Client: The target is UPF0113 protein AF_0058, from Archaeoglobi.

Target sequence: MAFRQPNTKELKVIRKALSYYGSGDFLSHYALLVKEGEKKEVYGVSKELYGVIGELNPHYAGVKIGEVGRRFRFSLEGTFWLLRNSRNRVWVNERGEMLFLYGRDIFAGSVERASEFGENSIVFVCNRFDDVLGIGRSRHSSDELSNLPEDKVFVENLVDRGEYLRHQKTYLSF

Starting minibinder: MSLEELRNSLTVEAIVELARRIARADSEEEIDRLSEVVEALKERARGREEYRKIRYQLAELRNLLAVQREEVRARQ

Computed backbone of the complex, before any changes:
Amino acid sequence: MAFRQPNTKELKVIRKALSYYGSGDFLSHYALLVKEGEKKEVYGVSKELYGVIGELNPHYAGVKIGEVGRRFRFSLEGTFWLLRNSRNRVWVNERGEMLFLYGRDIFAGSVERASEFGENSIVFVCNRFDDVLGIGRSRHSSDELSNLPEDKVFVENLVDRGEYLRHQKTYLSF
Amino acid sequence: MSLEELRNSLTVEAIVELARRIARADSEEEIDRLSEVVEALKERARGREEYRKIRYQLAELRNLLAVQREEVRARQ
Repeated sequence: MAFRQPNTKELKVIRKALSYYGSGDFLSHYALLVKEGEKKEVYGVSKELYGVIGELNPHYAGVKIGEVGRRFRFSLEGTFWLLRNSRNRVWVNERGEMLFLYGRDIFAGSVERASEFGENSIVFVCNRFDDVLGIGRSRHSSDELSNLPEDKVFVENLVDRGEYLRHQKTYLSF
Repeated sequence: MSLEELRNSLTVEAIVELARRIARADSEEEIDRLSEVVEALKERARGREEYRKIRYQLAELRNLLAVQREEVRARQ
């Protein structure tokens, strides 16, 4: 199935979703391609690679970032990739990583480092290698972290990579 | 650039050159060698925040390797 560029309506929907996560400049760096089918799958490829690869391999479309219809639904990889420039991050220890990937929240005692953010912020949860594990919502500002009991929920789990890894055997991107 | 030089270069230029070689590869042996270079770069960049863009581009190359491997197999 051939890939095409998104039409005006699709692009409007995709841009709205990007803006919600603070990634409005994504399209300055990435080309978007749509695969027709039962679901309209959307792919992103960095512009540096797109010009080179597109002429050599027309079946390559980069990384699936989601599906577009009346709304845009991010894939797991698309969520992490699109939002990689977000400043709101929490880096967790190995136990926090394990528990988060099993659907648990991030407790204050699991946090090794946090960027600056306020209460109720959308934040990335990362491991010590700066790999994105998922997305959470802060329950407190980062400034409050050092004053919290170790067992206090600091970040609520919204989306975690563990849930999707069990369903995607052949997907290789992060 | 040689594969040895590419294995040690965390630059956009190296990523683009690897992409070109992967897209032109016509044997599984060649794909395997290029895959090894990509994995070596990924390990070098691991945990280094200054290379986040490069790390994401290496993930793009891993997807390209998978696509190209299937195309090479289909020719046989």

Consultant: Every structure and binding outcome here is a computed prediction, not a measurement.

Client: Claim: the Glu49Pro+Leu64Asn mutant binds better than the starting design. Agree or disagree?

Consultant: Disagree; it is predicted to bind far worse, with no reliable placement on the target. The binder's loop residue Glu49 normally forms a salt bridge with target Arg113, while Leu64, in its fourth helix, rests against target Ile53 and Tyr60. Losing either the charge or the hydrophobic contact could be responsible.

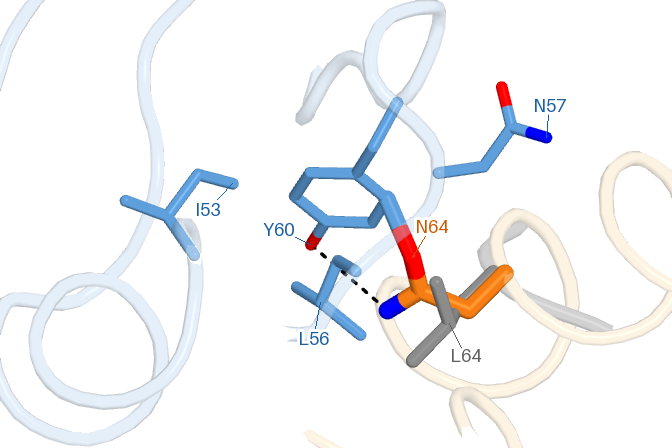
Leu64Asn near target Ile53, Leu56 and Tyr60, with the old side chain gray, the new one orange and target residues blue. Throughout, dashed lines are the polar contacts of just the one model drawn; the text goes by what most predictions agree on, which may be fewer bonds.

Client: Does Glu49Gly+Glu60Thr weaken or strengthen binding?

Consultant: It weakens predicted binding greatly, leaving the complex uncertain. Binder Glu60, also in the fourth helix, hydrogen-bonds to the side chain and backbone of target Ser46 and lies against target Leu49 and Trp81. Threonine may be too short for that, but glycine also removes the Arg113 salt bridge.

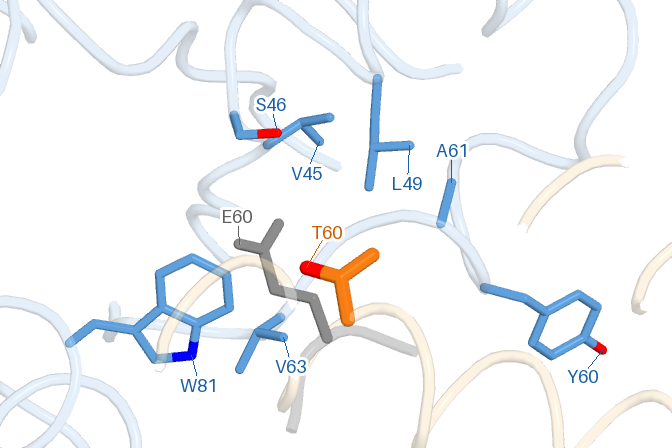
Glu60Thr near target Ser46, Leu49 and Trp81.

Client: Does Tyr56Gln+Gln57Glu improve binding, or is it a liability?

Consultant: It's a severe predicted liability, and no dependable arrangement emerges. In the same helix, binder Tyr56 leans on target Trp81 and Arg84, while Gln57 only grazes target Ser46, Glu48 and Leu49. Removing the ring could hurt, as could placing a negative charge near Glu48.

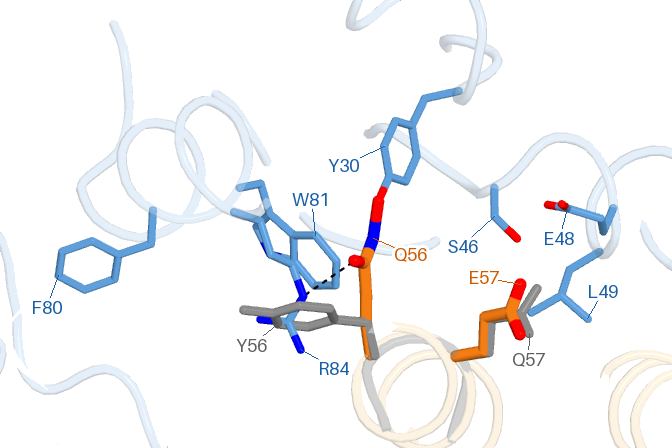
Tyr56Gln+Gln57Glu near target Glu48, Trp81 and Arg84.

Client: Is Gln57Ser+Glu60Leu predicted to bind more strongly?

Consultant: No, it appears to bind far more weakly, without a trustworthy fit. Leucine cannot make Glu60's side-chain hydrogen bonds to target Ser46. That is a plausible cause, though shortening the binder's Gln57 may contribute.

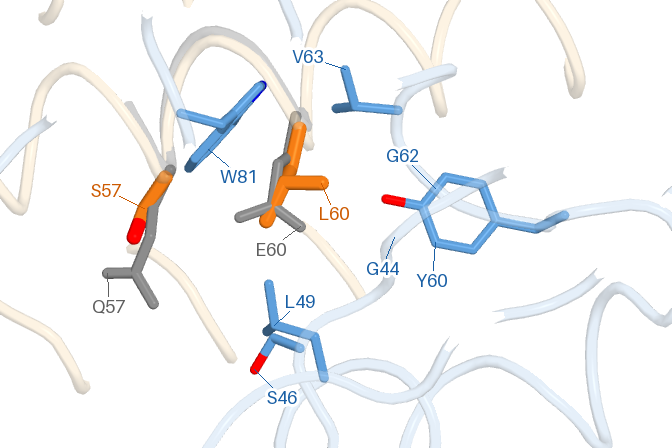
Gln57Ser+Glu60Leu near target Ser46, Leu49 and Tyr60.

Client: Would Glu60Tyr bind any differently from the running best?

Consultant: Yes, far more weakly in the prediction, and its position is unresolved. This edit isolates binder position 60. Tyrosine can hydrogen-bond, but its rigid ring probably cannot present the hydroxyl where glutamate meets target Ser46.

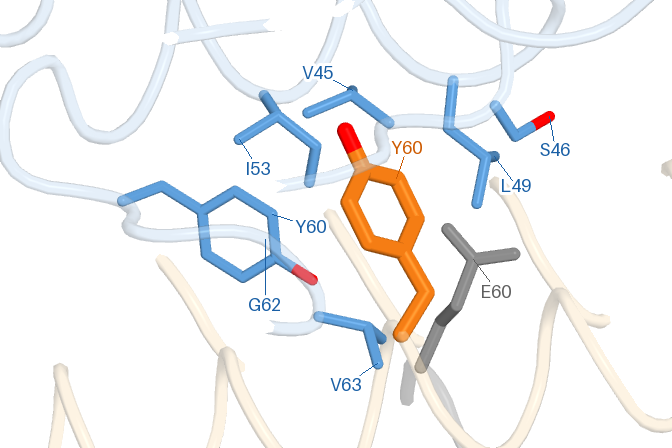
Glu60Tyr near target Ser46, Leu49 and Tyr60.

Client: Is Glu60Asp harmful or helpful?

Consultant: Very harmful, apparently; no convincing complex is predicted. Aspartate keeps the charge but is one carbon shorter, so charge alone is insufficient. Reaching target Ser46 seems to matter.

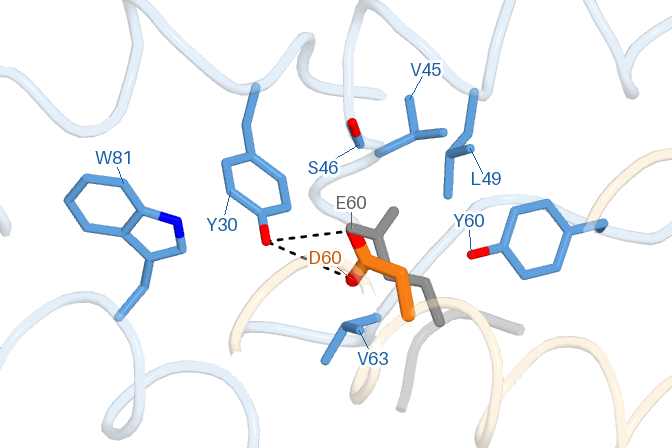
Glu60Asp near target Val45, Ser46 and Leu49.

Client: Claim: Tyr56Phe+Glu60Lys binds better than the running best. Agree or disagree?

Consultant: Disagree; predicted binding is far worse, and the docking is doubtful. Phenylalanine keeps the ring that meets target Trp81, whereas lysine replaces Glu60's hydrogen-bond acceptors with a positive donor. I suspect the lysine, but this pair cannot separate them.

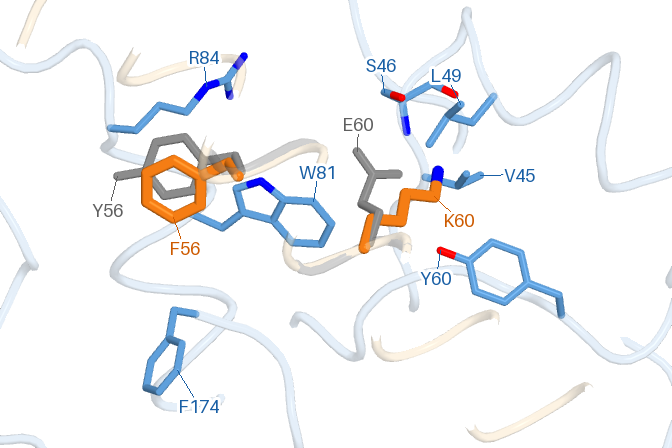
Tyr56Phe+Glu60Lys laid onto the earlier design's pose, near target Ser46, Trp81 and Arg84.

Client: Does Glu60Trp weaken or strengthen binding?

Consultant: It sharply weakens modelled binding, with no credible placement. Tryptophan offers ample surface for target Leu49, but is bulky and cannot accept hydrogen bonds from target Ser46 as glutamate can.

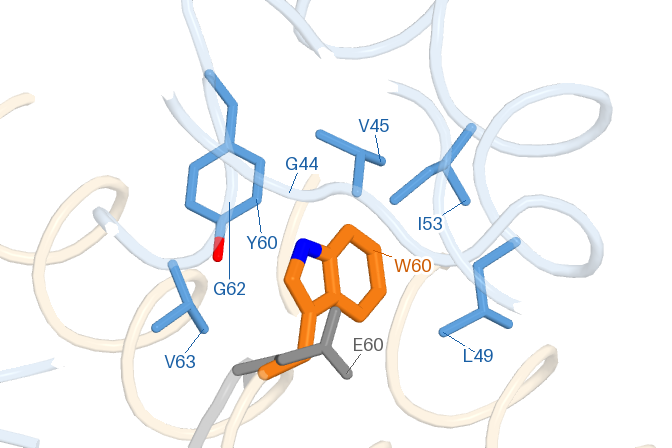
Glu60Trp near target Val45, Leu49 and Tyr60.

Client: Does Val16Gly+Tyr56Lys improve binding, or is it a liability?

Consultant: It's a major predicted liability, leaving the binding mode unclear. Val16, in the binder's second helix, touches target Glu48; glycine removes that side chain and may loosen the helix. Lysine trades Tyr56's ring for a positive charge near target Arg84. Either could explain the loss.

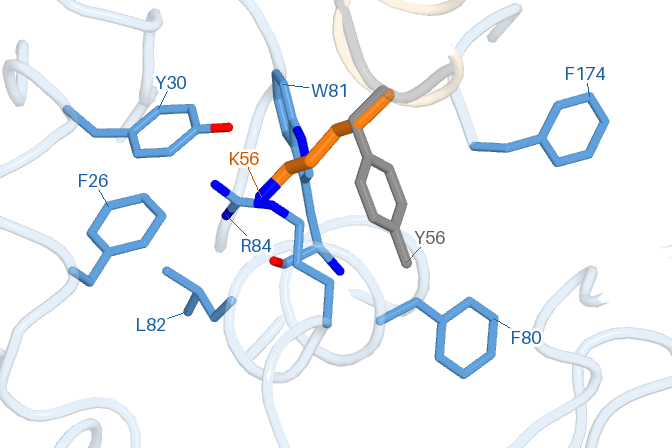
Tyr56Lys laid onto the earlier design's pose, near target Trp81 and Arg84.

Client: Is Lys53Leu predicted to bind more strongly?

Consultant: No, it appears comparable, so it isn't kept. This fourth-helix position gives up a salt bridge with target Glu48 and rests against target His29 instead. Binder Gln57 and Glu60 gain hydrogen bonds to target Glu48 and Tyr30, respectively, which may compensate.

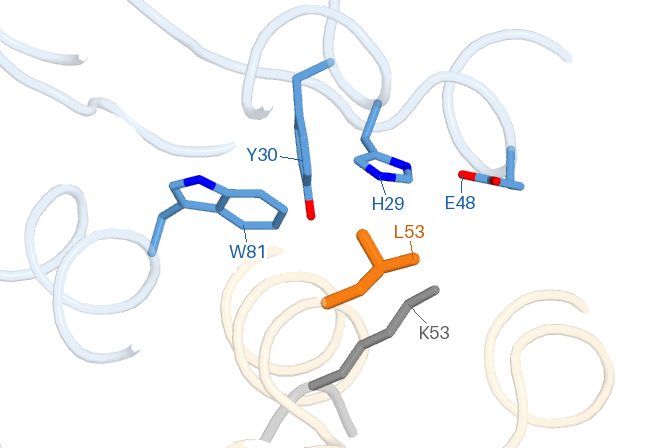
Lys53Leu near target His29, Tyr30 and Glu48.

Client: Would Arg20Tyr bind any differently from the running best?

Consultant: Yes, it is expected to bind far more weakly, with no settled orientation. Arg20, in the binder's second helix, lies against target Val52. A stiff ring may fit less well than a flexible chain, though that contact alone doesn't explain so large a drop.

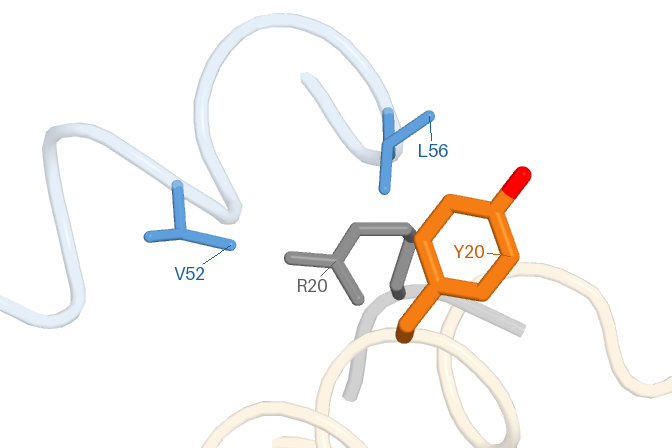
Arg20Tyr near target Val52 and Leu56.

Client: Is Val16Phe harmful or helpful?

Consultant: Very harmful, apparently, and the predicted complex is unreliable. The binder's compact valine sits against Glu48 in a target helix, and phenylalanine may crowd the two helices apart.

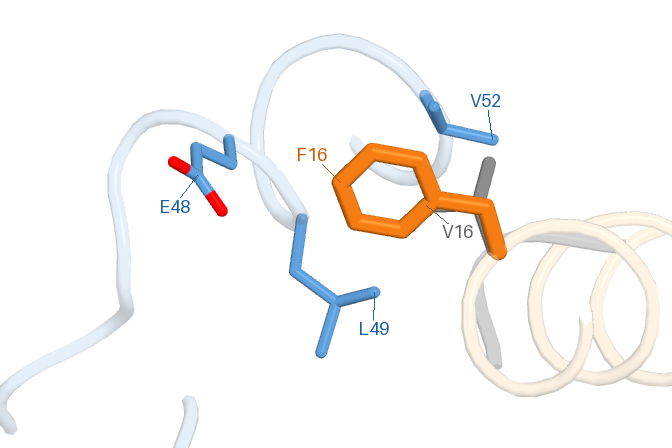
Val16Phe near target Glu48, Leu49 and Val52.

Client: Claim: Lys42Pro binds better than the running best. Agree or disagree?

Consultant: Disagree; it's predicted to be about equal and isn't adopted. Neither residue at this third-helix position consistently touches the target, yet the binder shifts. Its Tyr56 gains contact with target Phe26 and Tyr30 and a hydrogen bond to the target's Gly44 backbone. Binder Glu49 loses its bridge to target Arg113, and binder Arg52 its contact with target Arg89. The changes may cancel out.

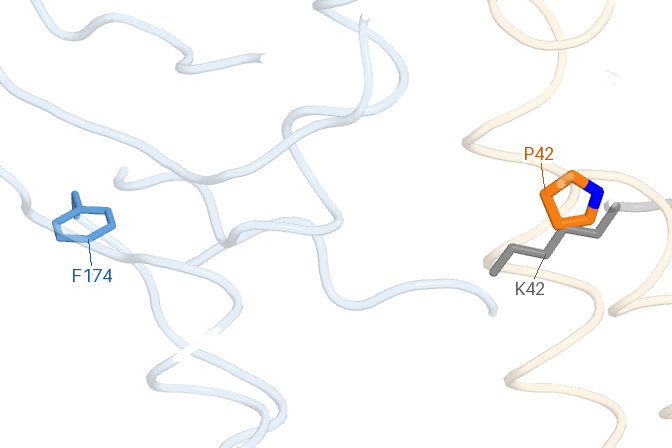
Lys42Pro with target Phe174.

Client: Does Glu60Gln weaken or strengthen binding?

Consultant: It weakens predicted binding, though less than the other replacements there. Glutamine keeps the hydrogen bonds to target Ser46 and the contact with target Leu49, and meets target Val45 and Val63 instead of Trp81. Its matching length probably preserves the fit, while a neutral amide may make weaker hydrogen bonds than a carboxylate.

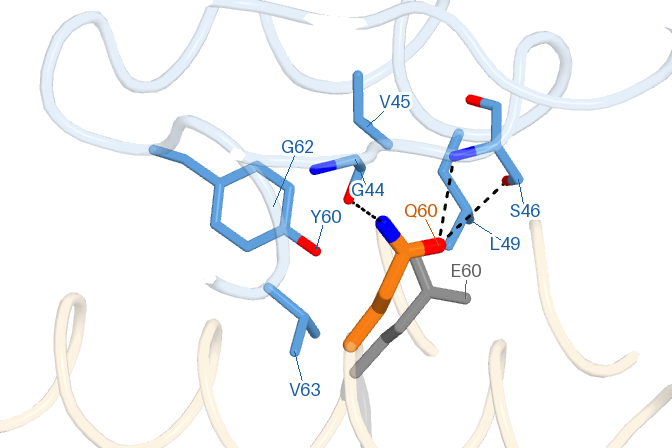
Glu60Gln near target Val45, Ser46, Leu49 and Val63.

Client: Does Glu60Pro improve binding, or is it a liability?

Consultant: It's a serious predicted liability, with no well-defined complex. Proline has no polar side chain for target Ser46 and may also distort the binder's fourth helix.

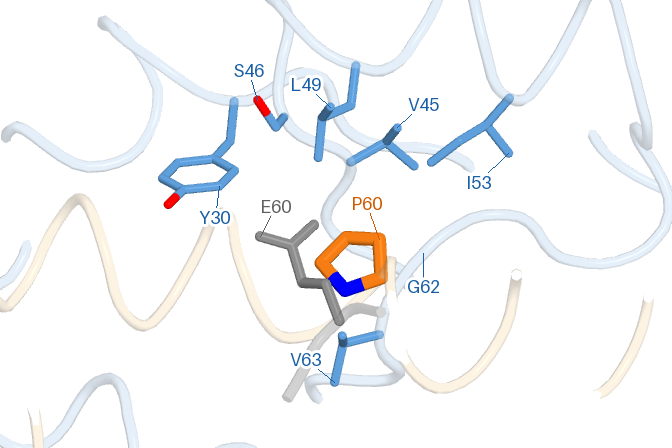
Glu60Pro near target Val45, Ser46 and Leu49.

Client: Is Gln57Met predicted to bind more strongly?

Consultant: Yes, it appears to bind far more strongly and becomes the running best. Where glutamine only skimmed the surface, methionine settles against target Leu49, a suitable partner for a flexible hydrophobic chain. The binder shifts, its Tyr56 gaining contacts with target Tyr30 and Val63 and a hydrogen bond to the target's Gly44 backbone. Salt bridges from binder Glu49 and Arg52 to target Arg113 and Asp130 disappear, so better packing seems to outweigh them.

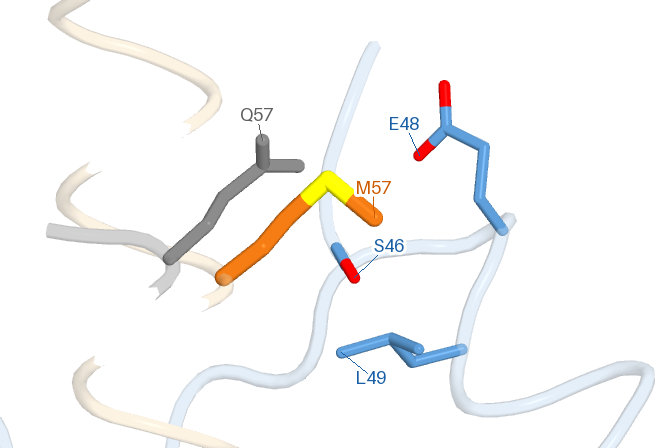
Gln57Met near target Ser46, Glu48 and Leu49.

Client: Would Ala23Pro+Tyr56Phe, added to Gln57Met, bind any differently from the running best?

Consultant: Yes, far more strongly in the prediction, so both edits stay. Pro23, in the binder's second helix, touches target Leu56 as alanine did. Binder Phe56 loses the hydrogen bond to target Gly44 but keeps its contacts with target Tyr30, Gly44, Val63 and Trp81 and adds Phe26. That largely aromatic pocket plausibly suits a plain ring.

Binder Arg20 and Arg62 also gain salt bridges to target Glu55 and Glu77, and binder Met57 reaches target Ser46, while contacts with target Val52 and Ile53 are lost. Neither edit can be credited alone.

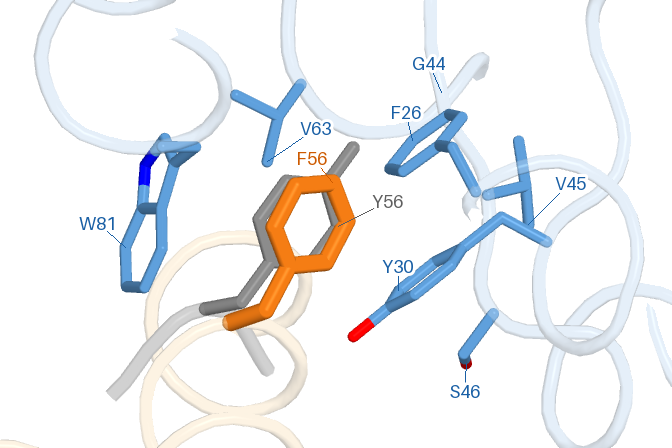
Tyr56Phe near target Phe26, Tyr30, Val63 and Trp81.

Client: Which design is best overall?

Consultant: The one carrying Ala23Pro+Tyr56Phe+Gln57Met. It is predicted to bind far better than the start, with a confidently modelled interface.

Final sequence: MSLEELRNSLTVEAIVELARRIPRADSEEEIDRLSEVVEALKERARGREEYRKIRFMLAELRNLLAVQREEVRARQ

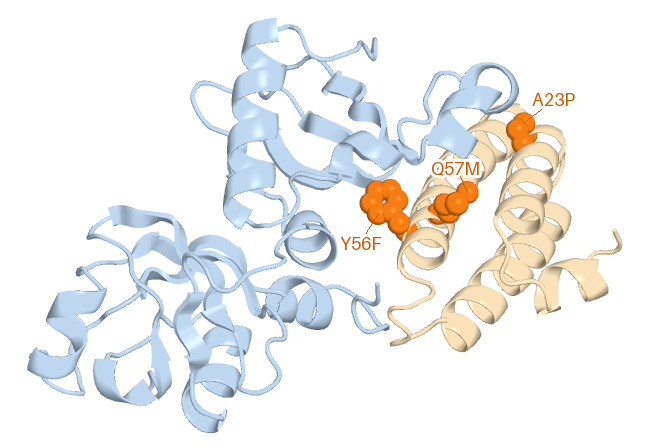
The final complex, with the target pale blue, the binder pale orange and side chains that differ from the start as orange spheres.

Client: What does this target want from a binder?

Consultant: The predictions favor an interface centered on the binder's fourth helix. They favor glutamate at 60, with the reach and charge to hydrogen-bond to target Ser46; a hydrophobic chain such as methionine at 57, against target Leu49; and an aromatic ring at 56, among target Phe26, Tyr30, Val63 and Trp81. The evidence for that ring comes only from paired edits, as does that for leucine at 64, against target Leu56 and Tyr60.

On the second helix, they favor keeping compact Val16 and flexible Arg20, with Pro23 accommodated beside target Leu56. The salt bridges to target Arg113 and Asp130 look dispensable, as does the one from binder Lys53. Above all, the predictions argue against replacing Glu60, even with aspartate or glutamine, and against phenylalanine at 16 or tyrosine at 20.